Antibody Fv mutations at the helix and strand face of RsfS

The target is ribosomal silencing factor RsfS from a Chloroflexota bacterium.

Target sequence: MDSIEMAREIAEIISDKKGADIVILDTGKVSTITDYFVIATVESERQSKAVIEEIEKKLKTHRKLPMSVDGEANSGWVLLDYGDVIVHIFDPGTRDFYDLEDLWSNAPVVVRMQ

Starting antibody Fv, heavy and light chains: VH: QVQLQESGAEVMKPGASVKISCKATGYTITDYSMEWVKQRPGHGLEWIGEIHPEVDVTYYNEKFKGKATFTADTSSNTAYMQLSSLTSEDSAVYYCARAFVAADYWGQGTTLTVSS VL: DIELTQSPATLSVTPGDSVSLSCRASQSYGQQLHWYQQKSHESPRLLIKYVSKLESGIPSRFSGSGSGTDFTLSINSVETEDFGMYFCQQKSNDGDTFGGGTKLEIK

The two are predicted to dock like this:
Amino acid sequence: MDSIEMAREIAEIISDKKGADIVILDTGKVSTITDYFVIATVESERQSKAVIEEIEKKLKTHRKLPMSVDGEANSGWVLLDYGDVIVHIFDPGTRDFYDLEDLWSNAPVVVRMQ
Amino acid sequence: QVQLQESGAEVMKPGASVKISCKATGYTITDYSMEWVKQRPGHGLEWIGEIHPEVDVTYYNEKFKGKATFTADTSSNTAYMQLSSLTSEDSAVYYCARAFVAADYWGQGTTLTVSS
Amino acid sequence: DIELTQSPATLSVTPGDSVSLSCRASQSYGQQLHWYQQKSHESPRLLIKYVSKLESGIPSRFSGSGSGTDFTLSINSVETEDFGMYFCQQKSNDGDTFGGGTKLEIK
């Protein structure tokens, strides 16, 4: 499973769990730190937990383990660091406040799902 | 509550095969991976490998390839490990453990004695 | 292969003492470092996942820290129920490894 395949699978998992505004940014075009960001919005702590758990579960079937998971489901921002892919799960207010898409506006958008 | 119940202790002759069962109650085995761990006195814990019953995918520690085989029966909510070509080095306590990432619930252990 | 070295092999303490148990990895896989307790005649019990995240139901006197290849399990004011074996585990894309364990025993 390469990094774009991983990013796309994560986006599908989030979509299946009813996450919204799902974006894949090709951060590798503008940075050497990581290849892709996956950014999504969740509406509740329960949804955040469900999304995070499903990502970890499904990627483990490919022996892909996150190097770290920062933040908690009850916070407004959880970050899963898979090395080549970084997943950002926001509540709506926190996503608007940090606006990672604006900070990374020079990175191409590979996927956008509503 | 979540419980993993392993099959009882076994005494086996060298060269035989044994199949250890791990029956889950309180959850559905397709929801988590099942890991298998070996413990010998003085040797601590050794990861044997894991099975993902939902997708029927297995991963083995290289040391146990050809020795251990994992299966799962979703209708009985039970995971299995078969150990083949037994030697005295296979005498140990064997655990099954449910894992999301780390192993949060463990079976009681199955003692295997391989006598010459 | 990833190797985990735990030290000391045995740690003898009096209830009420505070202790630190070391786990050193031969190479790092980020924060995929987890800690287990095993009391005599019992199965292992998960204490801490991802270096420092305390598992539900585990007393707050347990804590974990570390980064890179050096990790520590700390017990603030050891209680009599804490005596037993402690194992670290590193999970990686290449496989999983347990440390050799530290025995915590009464002095």

The structures and the changes in binding described here are all computed; none has been measured. Numbering is sequential along each chain as shown, H: and L: mark the antibody's heavy and light chains, and residues without a prefix belong to the target.

With H: threonine 30 to glutamine, H: phenylalanine 100 to glutamate and L: asparagine 93 to tryptophan in place, predicted binding to the target is weaker than for the starting design, which stays the working design. H:Phe100, in CDR-H3, packs on Glu53 and Lys57 of a target helix. Glutamate still packs there, but its negative charge now sits close to Glu53 and Glu56, and that repulsion probably hurts. In CDR-L3, L:Asn93 gives up its side-chain hydrogen bond to the backbone of Leu65, and the tryptophan packs on Arg63 instead. H:Thr30, in CDR-H1, has only a marginal contact with Lys57, and glutamine has no lasting one. The salt bridge from H:Glu54 to Lys57 also disappears. The three effects cannot be separated.

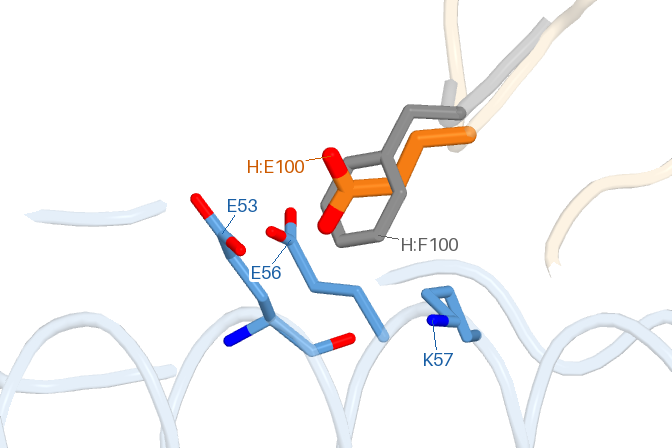
H: phenylalanine 100 to glutamate, with the old side chain in gray, the new one in orange and target residues Glu53, Glu56 and Lys57 in blue. Each close-up shows one of several predicted models, with close polar atoms joined by dashes; the text counts only contacts that most of the models share.

The next mutant carries H: glutamate 50 to tyrosine, H: phenylalanine 100 to leucine and L: tyrosine 50 to glutamate; the outcome is a binder predicted to be far looser than the working design, which is kept. H:Glu50, in CDR-H2, forms salt bridges with Lys60 and Arg63, and tyrosine has no charge to replace them. L:Tyr50, in CDR-L2, hydrogen-bonds to Glu56 and packs on Pro66 and Val69, so glutamate there would bring a negative charge towards another one. These are plausible reasons for the large drop, but the model cannot place this mutant reliably on the target, so there are no new contacts to read.

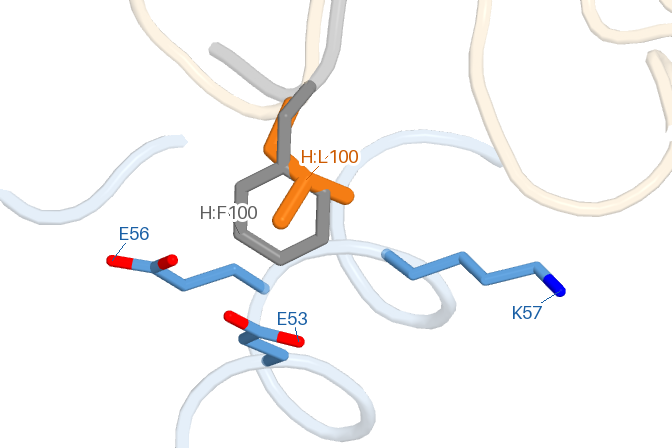
H: phenylalanine 100 to leucine, shown with target residues Glu53, Glu56 and Lys57.

The predicted verdict on H: tyrosine 59 to glutamine, H: alanine 99 to tyrosine and L: tyrosine 50 to histidine is sharply reduced binding, and the working design does not change. H:Tyr59, in CDR-H2, hydrogen-bonds to the backbone of Thr61 and packs on Thr61 and Arg63. Glutamine is polar but lacks the aromatic ring, which may cost some of that packing. H:Ala99, in CDR-H3, makes only slight contact with Lys60, and a tyrosine is far bulkier. L:Tyr50 is replaced again, this time by a smaller ring. Here too the modelled pose is unreliable, so the loss cannot be traced to any one mutation.

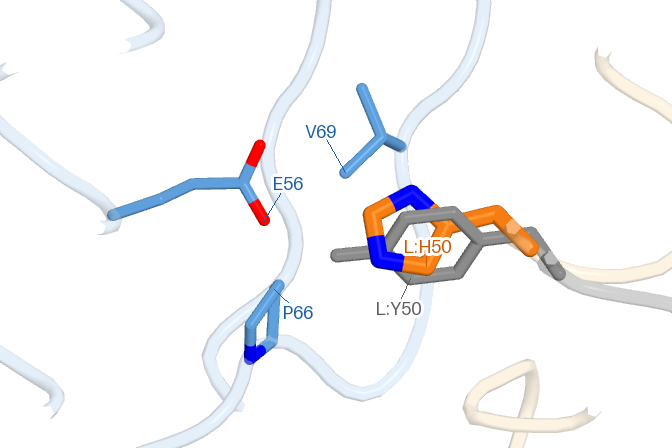
L: tyrosine 50 to histidine, shown with target residues Glu56, Pro66 and Val69.

Engineered into the working design, the mutations H: phenylalanine 100 to isoleucine and L: asparagine 93 to tyrosine are predicted to tighten binding, and both are carried forward. H:Ile100 packs on Glu53, Glu56 and Lys57, one residue more than phenylalanine reached, and its backbone hydrogen-bonds to Lys60. L:Tyr93 loses the side-chain bond to the backbone of Leu65 but packs on Arg63, and its own backbone hydrogen-bonds to that arginine. A compact nonpolar side chain at H:100 and an aromatic one beside Arg63 both look compatible with this surface. H:Glu50 no longer packs on Arg63, though it keeps its salt bridges. Which mutation brings the gain is not resolved.

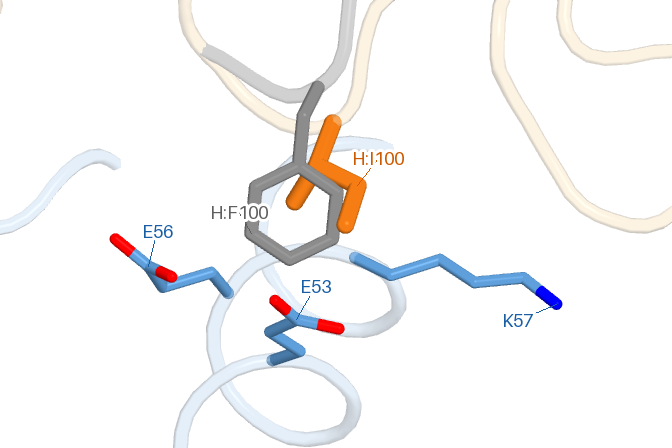
H: phenylalanine 100 to isoleucine, shown with target residues Glu53, Glu56 and Lys57.

The mutant with H: glutamate 50 to leucine and H: isoleucine 100 to leucine is predicted to bind the target far worse, so the working design keeps its glutamate and isoleucine. Leucine at H:50 cannot form the salt bridges with Lys60 and Arg63, which is the likeliest single reason. Leucine at H:100 is as nonpolar as isoleucine but differently shaped, and whether it keeps the packing or the backbone bond to Lys60 is unknown, because the model finds no dependable placement for this mutant.

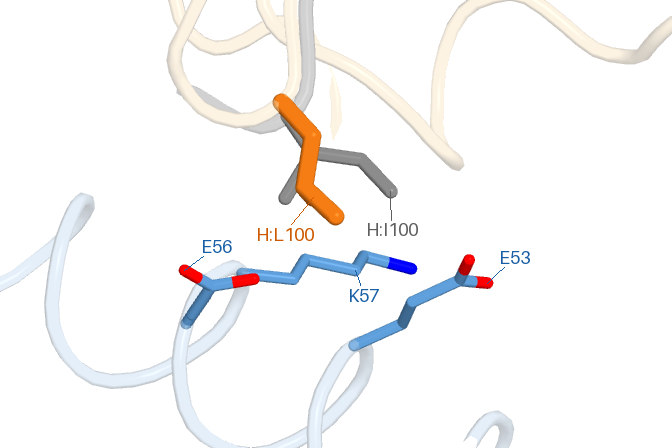
H: isoleucine 100 to leucine, shown with target residues Glu53, Glu56 and Lys57.

For the mutant combining H: glutamate 54 to aspartate, H: valine 101 to isoleucine and L: glutamine 31 to lysine, predicted affinity is up, and all three mutations enter the working design. L:Gln31, in CDR-L1, pairs backbone to backbone with Met67 on a target strand and packs on Ser68. Lysine keeps both contacts and adds a salt bridge with Asp70, a gain that opposite charges would explain. H:Asp54, in CDR-H2, holds the salt bridge with Lys57 but loses the one with Lys58. H:Ile101, in CDR-H3, still packs on Glu56, while the backbone bond to Lys60 seen with valine is absent. The new lysine contact is the clearest addition, though no mutant tests it alone.

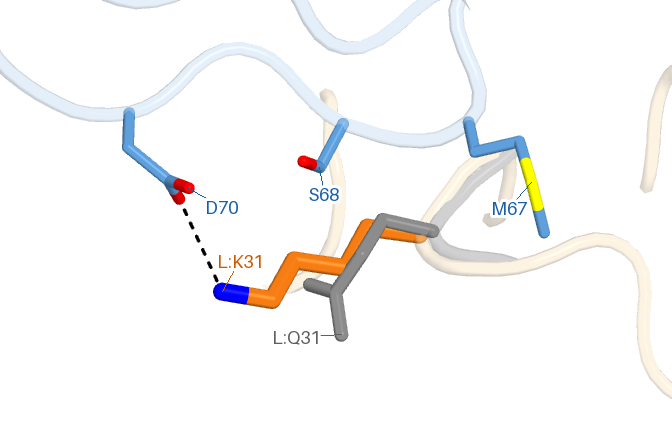
L: glutamine 31 to lysine, shown with target residues Met67, Ser68 and Asp70.

With H: tyrosine 32 to tryptophan and H: histidine 52 to serine in place, predicted binding is weaker than for the working design, which stands. H:His52, in CDR-H2, packs on Lys60 and Thr61. Serine is much smaller and only grazes Thr61, so lost packing is a reasonable explanation. H:Tyr32, in CDR-H1, is at the edge of the interface near Lys57, and tryptophan adds only a slight contact with Glu53. Nearby, H:Tyr59 loses both its hydrogen bond and its packing at Thr61. New contacts from H:Asp31, H:Glu50 and L:Tyr93 do not make up the difference.

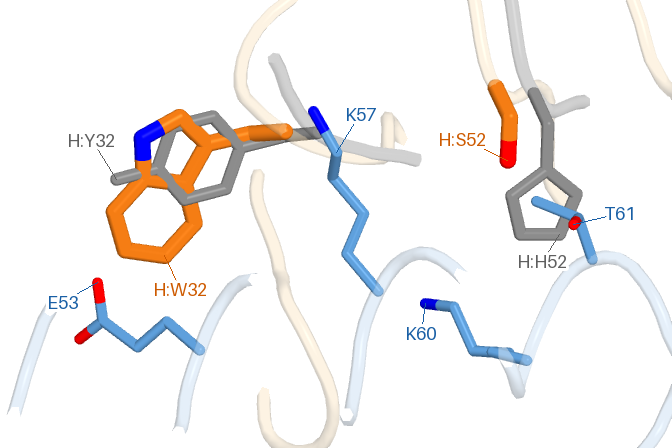
H: histidine 52 to serine and H: tyrosine 32 to tryptophan, shown with target residues Glu53, Lys57, Lys60 and Thr61.

Next come H: glutamate 50 to aspartate, L: glycine 30 to serine and L: tyrosine 50 to serine, and the binder is predicted to be far looser than the working design, which is retained. Aspartate keeps the negative charge at H:50, but its shorter side chain makes only slight contact with Lys60 and no longer bridges to it or to Arg63. Serine at L:50 has no lasting contact, so the bond to Glu56 and the packing on Pro66 and Val69 are gone. Serine at L:30, in CDR-L1, does pack on Met67. L:Lys53 also loses several of its contacts, including the salt bridge with Glu72. The losses at H:50 and L:50 fall together and cannot be weighed separately.

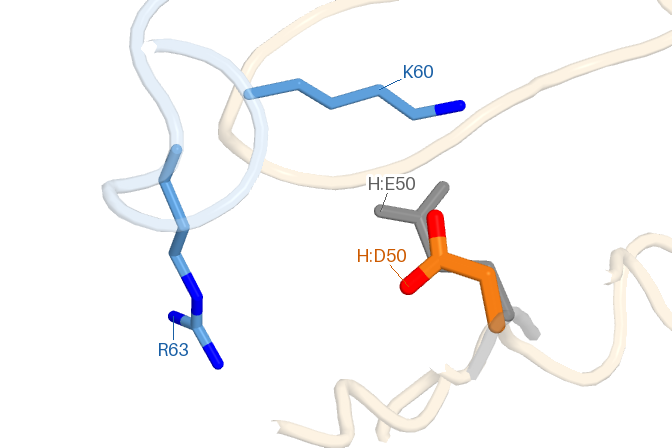
H: glutamate 50 to aspartate, shown with target residues Lys60 and Arg63.

The predicted verdict on H: histidine 52 to asparagine and H: isoleucine 100 to arginine is strongly reduced binding, and neither is kept. Arginine at H:100 gains a salt bridge with Glu53 and packs on Glu53 and Glu56, but it gives up the packing on Lys57 and the backbone bond to Lys60. Placing a positive charge in a region that also holds two lysines may offset the new bridge. Asparagine at H:52 still packs on Thr61 but not on Lys60. The pair is tested only together.

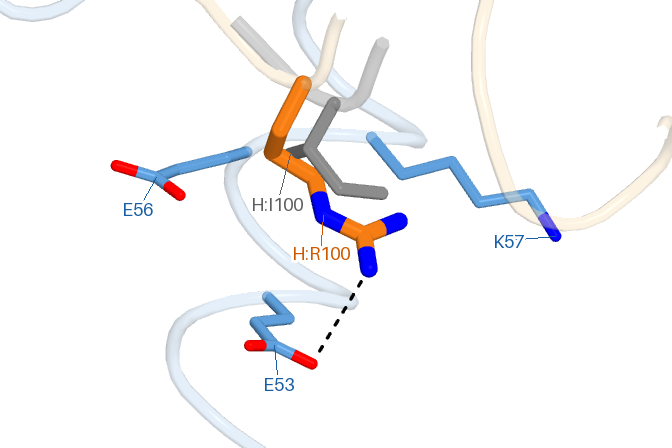
H: isoleucine 100 to arginine, shown with target residues Glu53, Glu56 and Lys57.

Engineered into the working design, L: lysine 53 to leucine and L: glycine 95 to tryptophan are predicted to loosen binding, and the working design is unchanged. L:Lys53, in CDR-L2, hydrogen-bonds to the backbones of Val69 and Gly71, packs on Val69 and bridges to Glu72. Leucine retains only the packing, as expected of a side chain with no charge or polar group. Tryptophan at L:95, in CDR-L3, makes no more of Arg63 than glycine did, and the neighbouring backbone bond from L:Ser92 to Arg63 is lost.

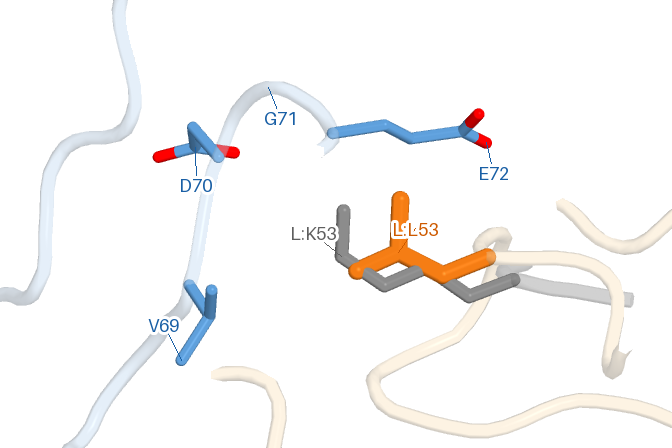
L: lysine 53 to leucine, shown with target residues Val69, Asp70, Gly71 and Glu72.

The mutant with H: valine 55 to glutamine and L: lysine 53 to glutamine is predicted to bind the target worse, and both original residues stay. Glutamine at L:53 holds the bond to the backbone of Val69 but loses the rest, including the salt bridge with Glu72, which a neutral side chain cannot make. At H:55, in CDR-H2, valine packs on Thr61; glutamine does the same and adds a hydrogen bond. The contacts therefore point towards L:53 as the weaker swap, without proving it.

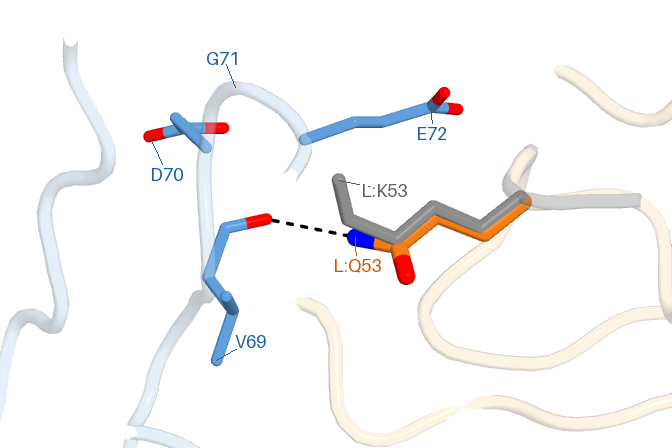
L: lysine 53 to glutamine, shown with target residues Val69, Asp70, Gly71 and Glu72.

For the mutant combining H: isoleucine 101 to arginine, L: serine 92 to arginine and L: tyrosine 93 to phenylalanine, predicted affinity is sharply down, and the working design holds. Arginine at H:101 exchanges packing on Glu56 for a salt bridge with it. L:Arg92 keeps the backbone bond to Arg63, and L:Phe93 gains one. The only listed loss is the packing of L:Lys53 on Val69, so the contacts do not account for so large a drop.

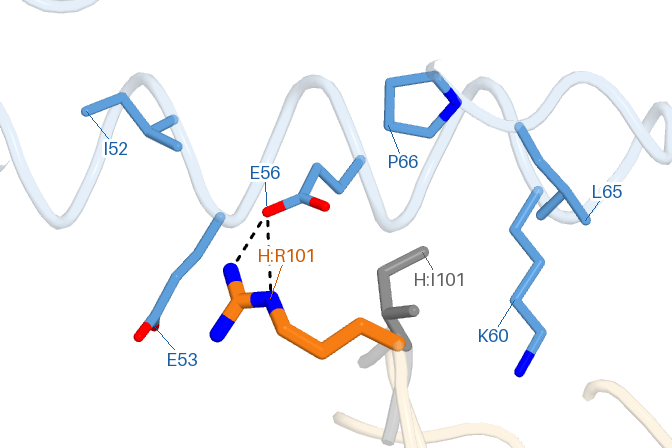
H: isoleucine 101 to arginine, shown with target residues Ile52, Glu53, Glu56, Lys60, Leu65 and Pro66.

With H: tyrosine 59 to phenylalanine and L: lysine 91 to leucine in place, predicted binding is stronger than for the working design, and both mutations are adopted. L:Lys91, in CDR-L3, holds its positive charge close to that of Lys60. Leucine removes this clash of like charges and packs on Leu65, which probably helps. H:Phe59 loses the hydrogen bond to the backbone of Thr61 but packs on Thr61, His62 and Arg63. The backbone of H:Ile101 also bonds to Lys60 again. The shares of the two mutations remain unknown.

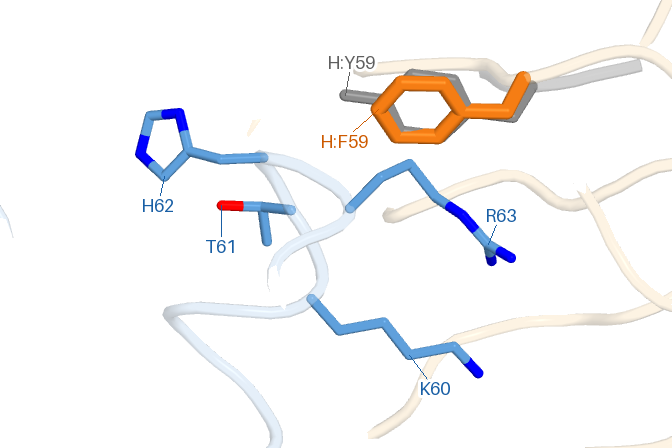
H: tyrosine 59 to phenylalanine, shown with target residues Lys60, Thr61, His62 and Arg63.

Next, H: aspartate 31 to glycine and L: lysine 53 to tyrosine give a binder predicted to be on par with the working design, and they are not carried forward. Tyrosine at L:53 loses its hold on Val69 and the salt bridge with Glu72, but it still hydrogen-bonds to the backbone of Gly71 and packs on Glu72. A large side chain with a polar group may partly stand in for lysine here. H:Asp31, in CDR-H1, has little contact with Lys57, and glycine has just as little.

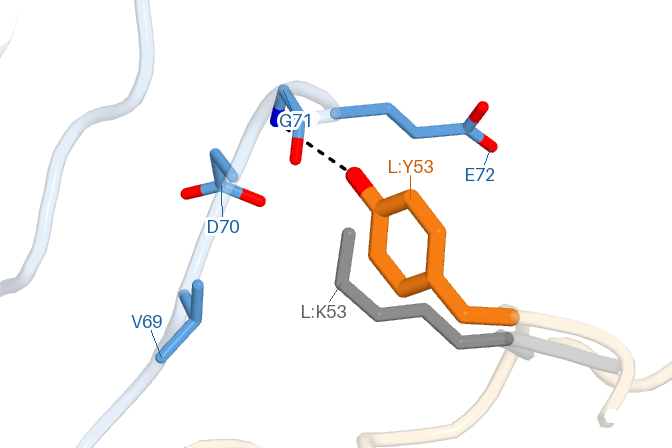
L: lysine 53 to tyrosine, shown with target residues Val69, Asp70, Gly71 and Glu72.

The predicted verdict on H: isoleucine 101 to arginine and L: leucine 91 to methionine is severely reduced binding, and the working design stays put. Arginine at H:101 forms salt bridges with Glu53 and Glu56 and still packs on Glu56, but the backbone bond to Lys60 is lost. Methionine at L:91 packs on Leu65 just as leucine does. L:Lys53 again stops packing on Val69. These modest losses do not explain the size of the fall.

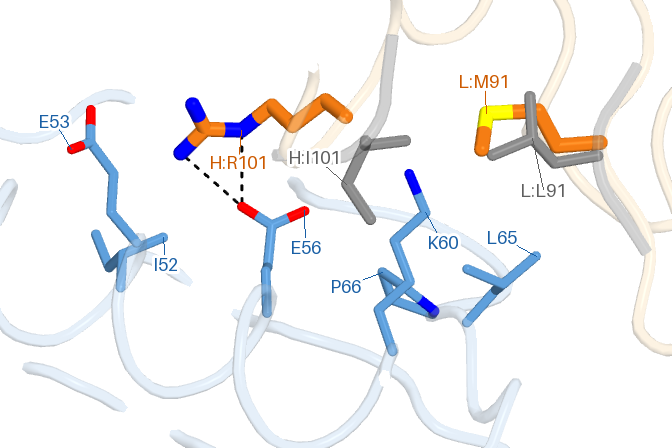
H: isoleucine 101 to arginine and L: leucine 91 to methionine, shown with target residues Ile52, Glu53, Glu56, Lys60, Leu65 and Pro66.

Engineered into the working design, H: phenylalanine 59 to tyrosine and H: isoleucine 100 to aspartate are predicted to loosen binding greatly, and neither is kept. Aspartate at H:100 still packs on Lys57 but lies close to Glu56, where like charges should repel, and the backbone bond to Lys60 is gone. Tyrosine at H:59 regains the bond to the backbone of Thr61 and gives up His62. Two other contacts with Lys57 vanish as well: the backbone bond from H:Thr30 and the salt bridge from H:Asp54.

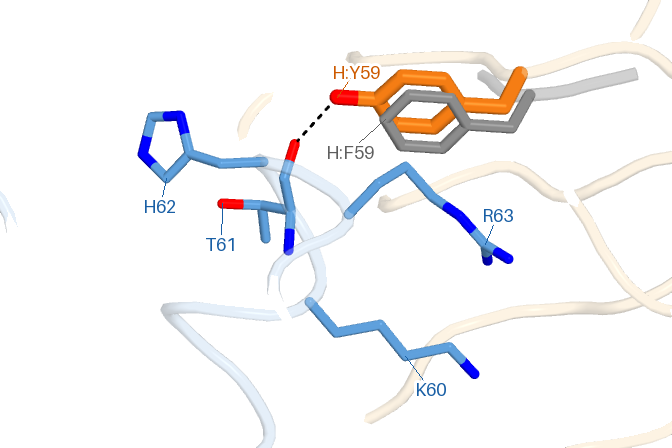
H: phenylalanine 59 to tyrosine, shown with target residues Lys60, Thr61, His62 and Arg63.

The mutant with H: phenylalanine 59 to histidine and L: tyrosine 93 to arginine is predicted to bind the target about as well as the working design, and the working design is left as it is. Histidine at H:59 hydrogen-bonds to the backbone of Thr61 and packs on Thr61 and Arg63, losing only His62. It is aromatic and polar at once, which may be why it substitutes well. Arginine at L:93 sits close to Lys64, an unhelpful pairing of like charges, but the tyrosine it replaces had little contact to lose.

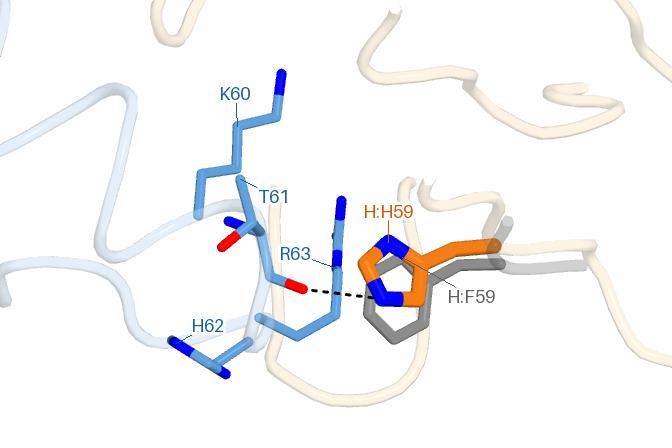
H: phenylalanine 59 to histidine, shown with target residues Lys60, Thr61, His62 and Arg63.

The best design is therefore the one reached with H: tyrosine 59 to phenylalanine and L: lysine 91 to leucine, on top of the earlier gains at H:54, H:100, H:101, L:31 and L:93. It is predicted to bind far better than the starting antibody.

Final antibody Fv, heavy and light chains: VH: QVQLQESGAEVMKPGASVKISCKATGYTITDYSMEWVKQRPGHGLEWIGEIHPDVDVTFYNEKFKGKATFTADTSSNTAYMQLSSLTSEDSAVYYCARAIIAADYWGQGTTLTVSS VL: DIELTQSPATLSVTPGDSVSLSCRASQSYGKQLHWYQQKSHESPRLLIKYVSKLESGIPSRFSGSGSGTDFTLSINSVETEDFGMYFCQQLSYDGDTFGGGTKLEIK

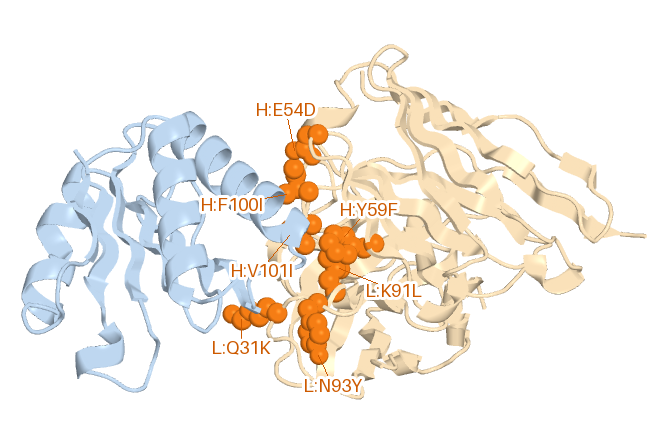
The whole final complex, with the target in pale blue, the binder in pale orange and the side chains that differ from the start as orange spheres.

What this target wants, as far as the predictions go, is a binder that matches its charges and packs neatly between them. Lys60 and Arg63 favor a glutamate at H:50; tyrosine, leucine and even aspartate there all appear in much weaker mutants, always with other mutations. Lys57 is served by an acid at H:54. Next to Glu53, Glu56 and Lys57, position H:100 favors isoleucine, while acids, arginine and leucine all coincide with losses. H:101 favors a small nonpolar residue, since both mutants with arginine there fall far despite new salt bridges. H:59 favors an aromatic side chain, with phenylalanine, tyrosine and histidine all usable, and H:52 seems best left as histidine.

On the light chain, tyrosine at L:50 looks important for Glu56, Pro66 and Val69, because every mutant that replaces it is far weaker. Lysine suits L:31, facing Asp70, and L:53, facing Glu72, though tyrosine at L:53 also appears tolerable. L:91 favors a nonpolar residue against Leu65 over a positive charge near Lys60. L:93 is more permissive. The main things to avoid are acids beside Glu53 and Glu56, and trading away packing or backbone contacts for a single new salt bridge. Most of these mutations were tested in combination, so each lesson is a lead to be checked one mutation at a time.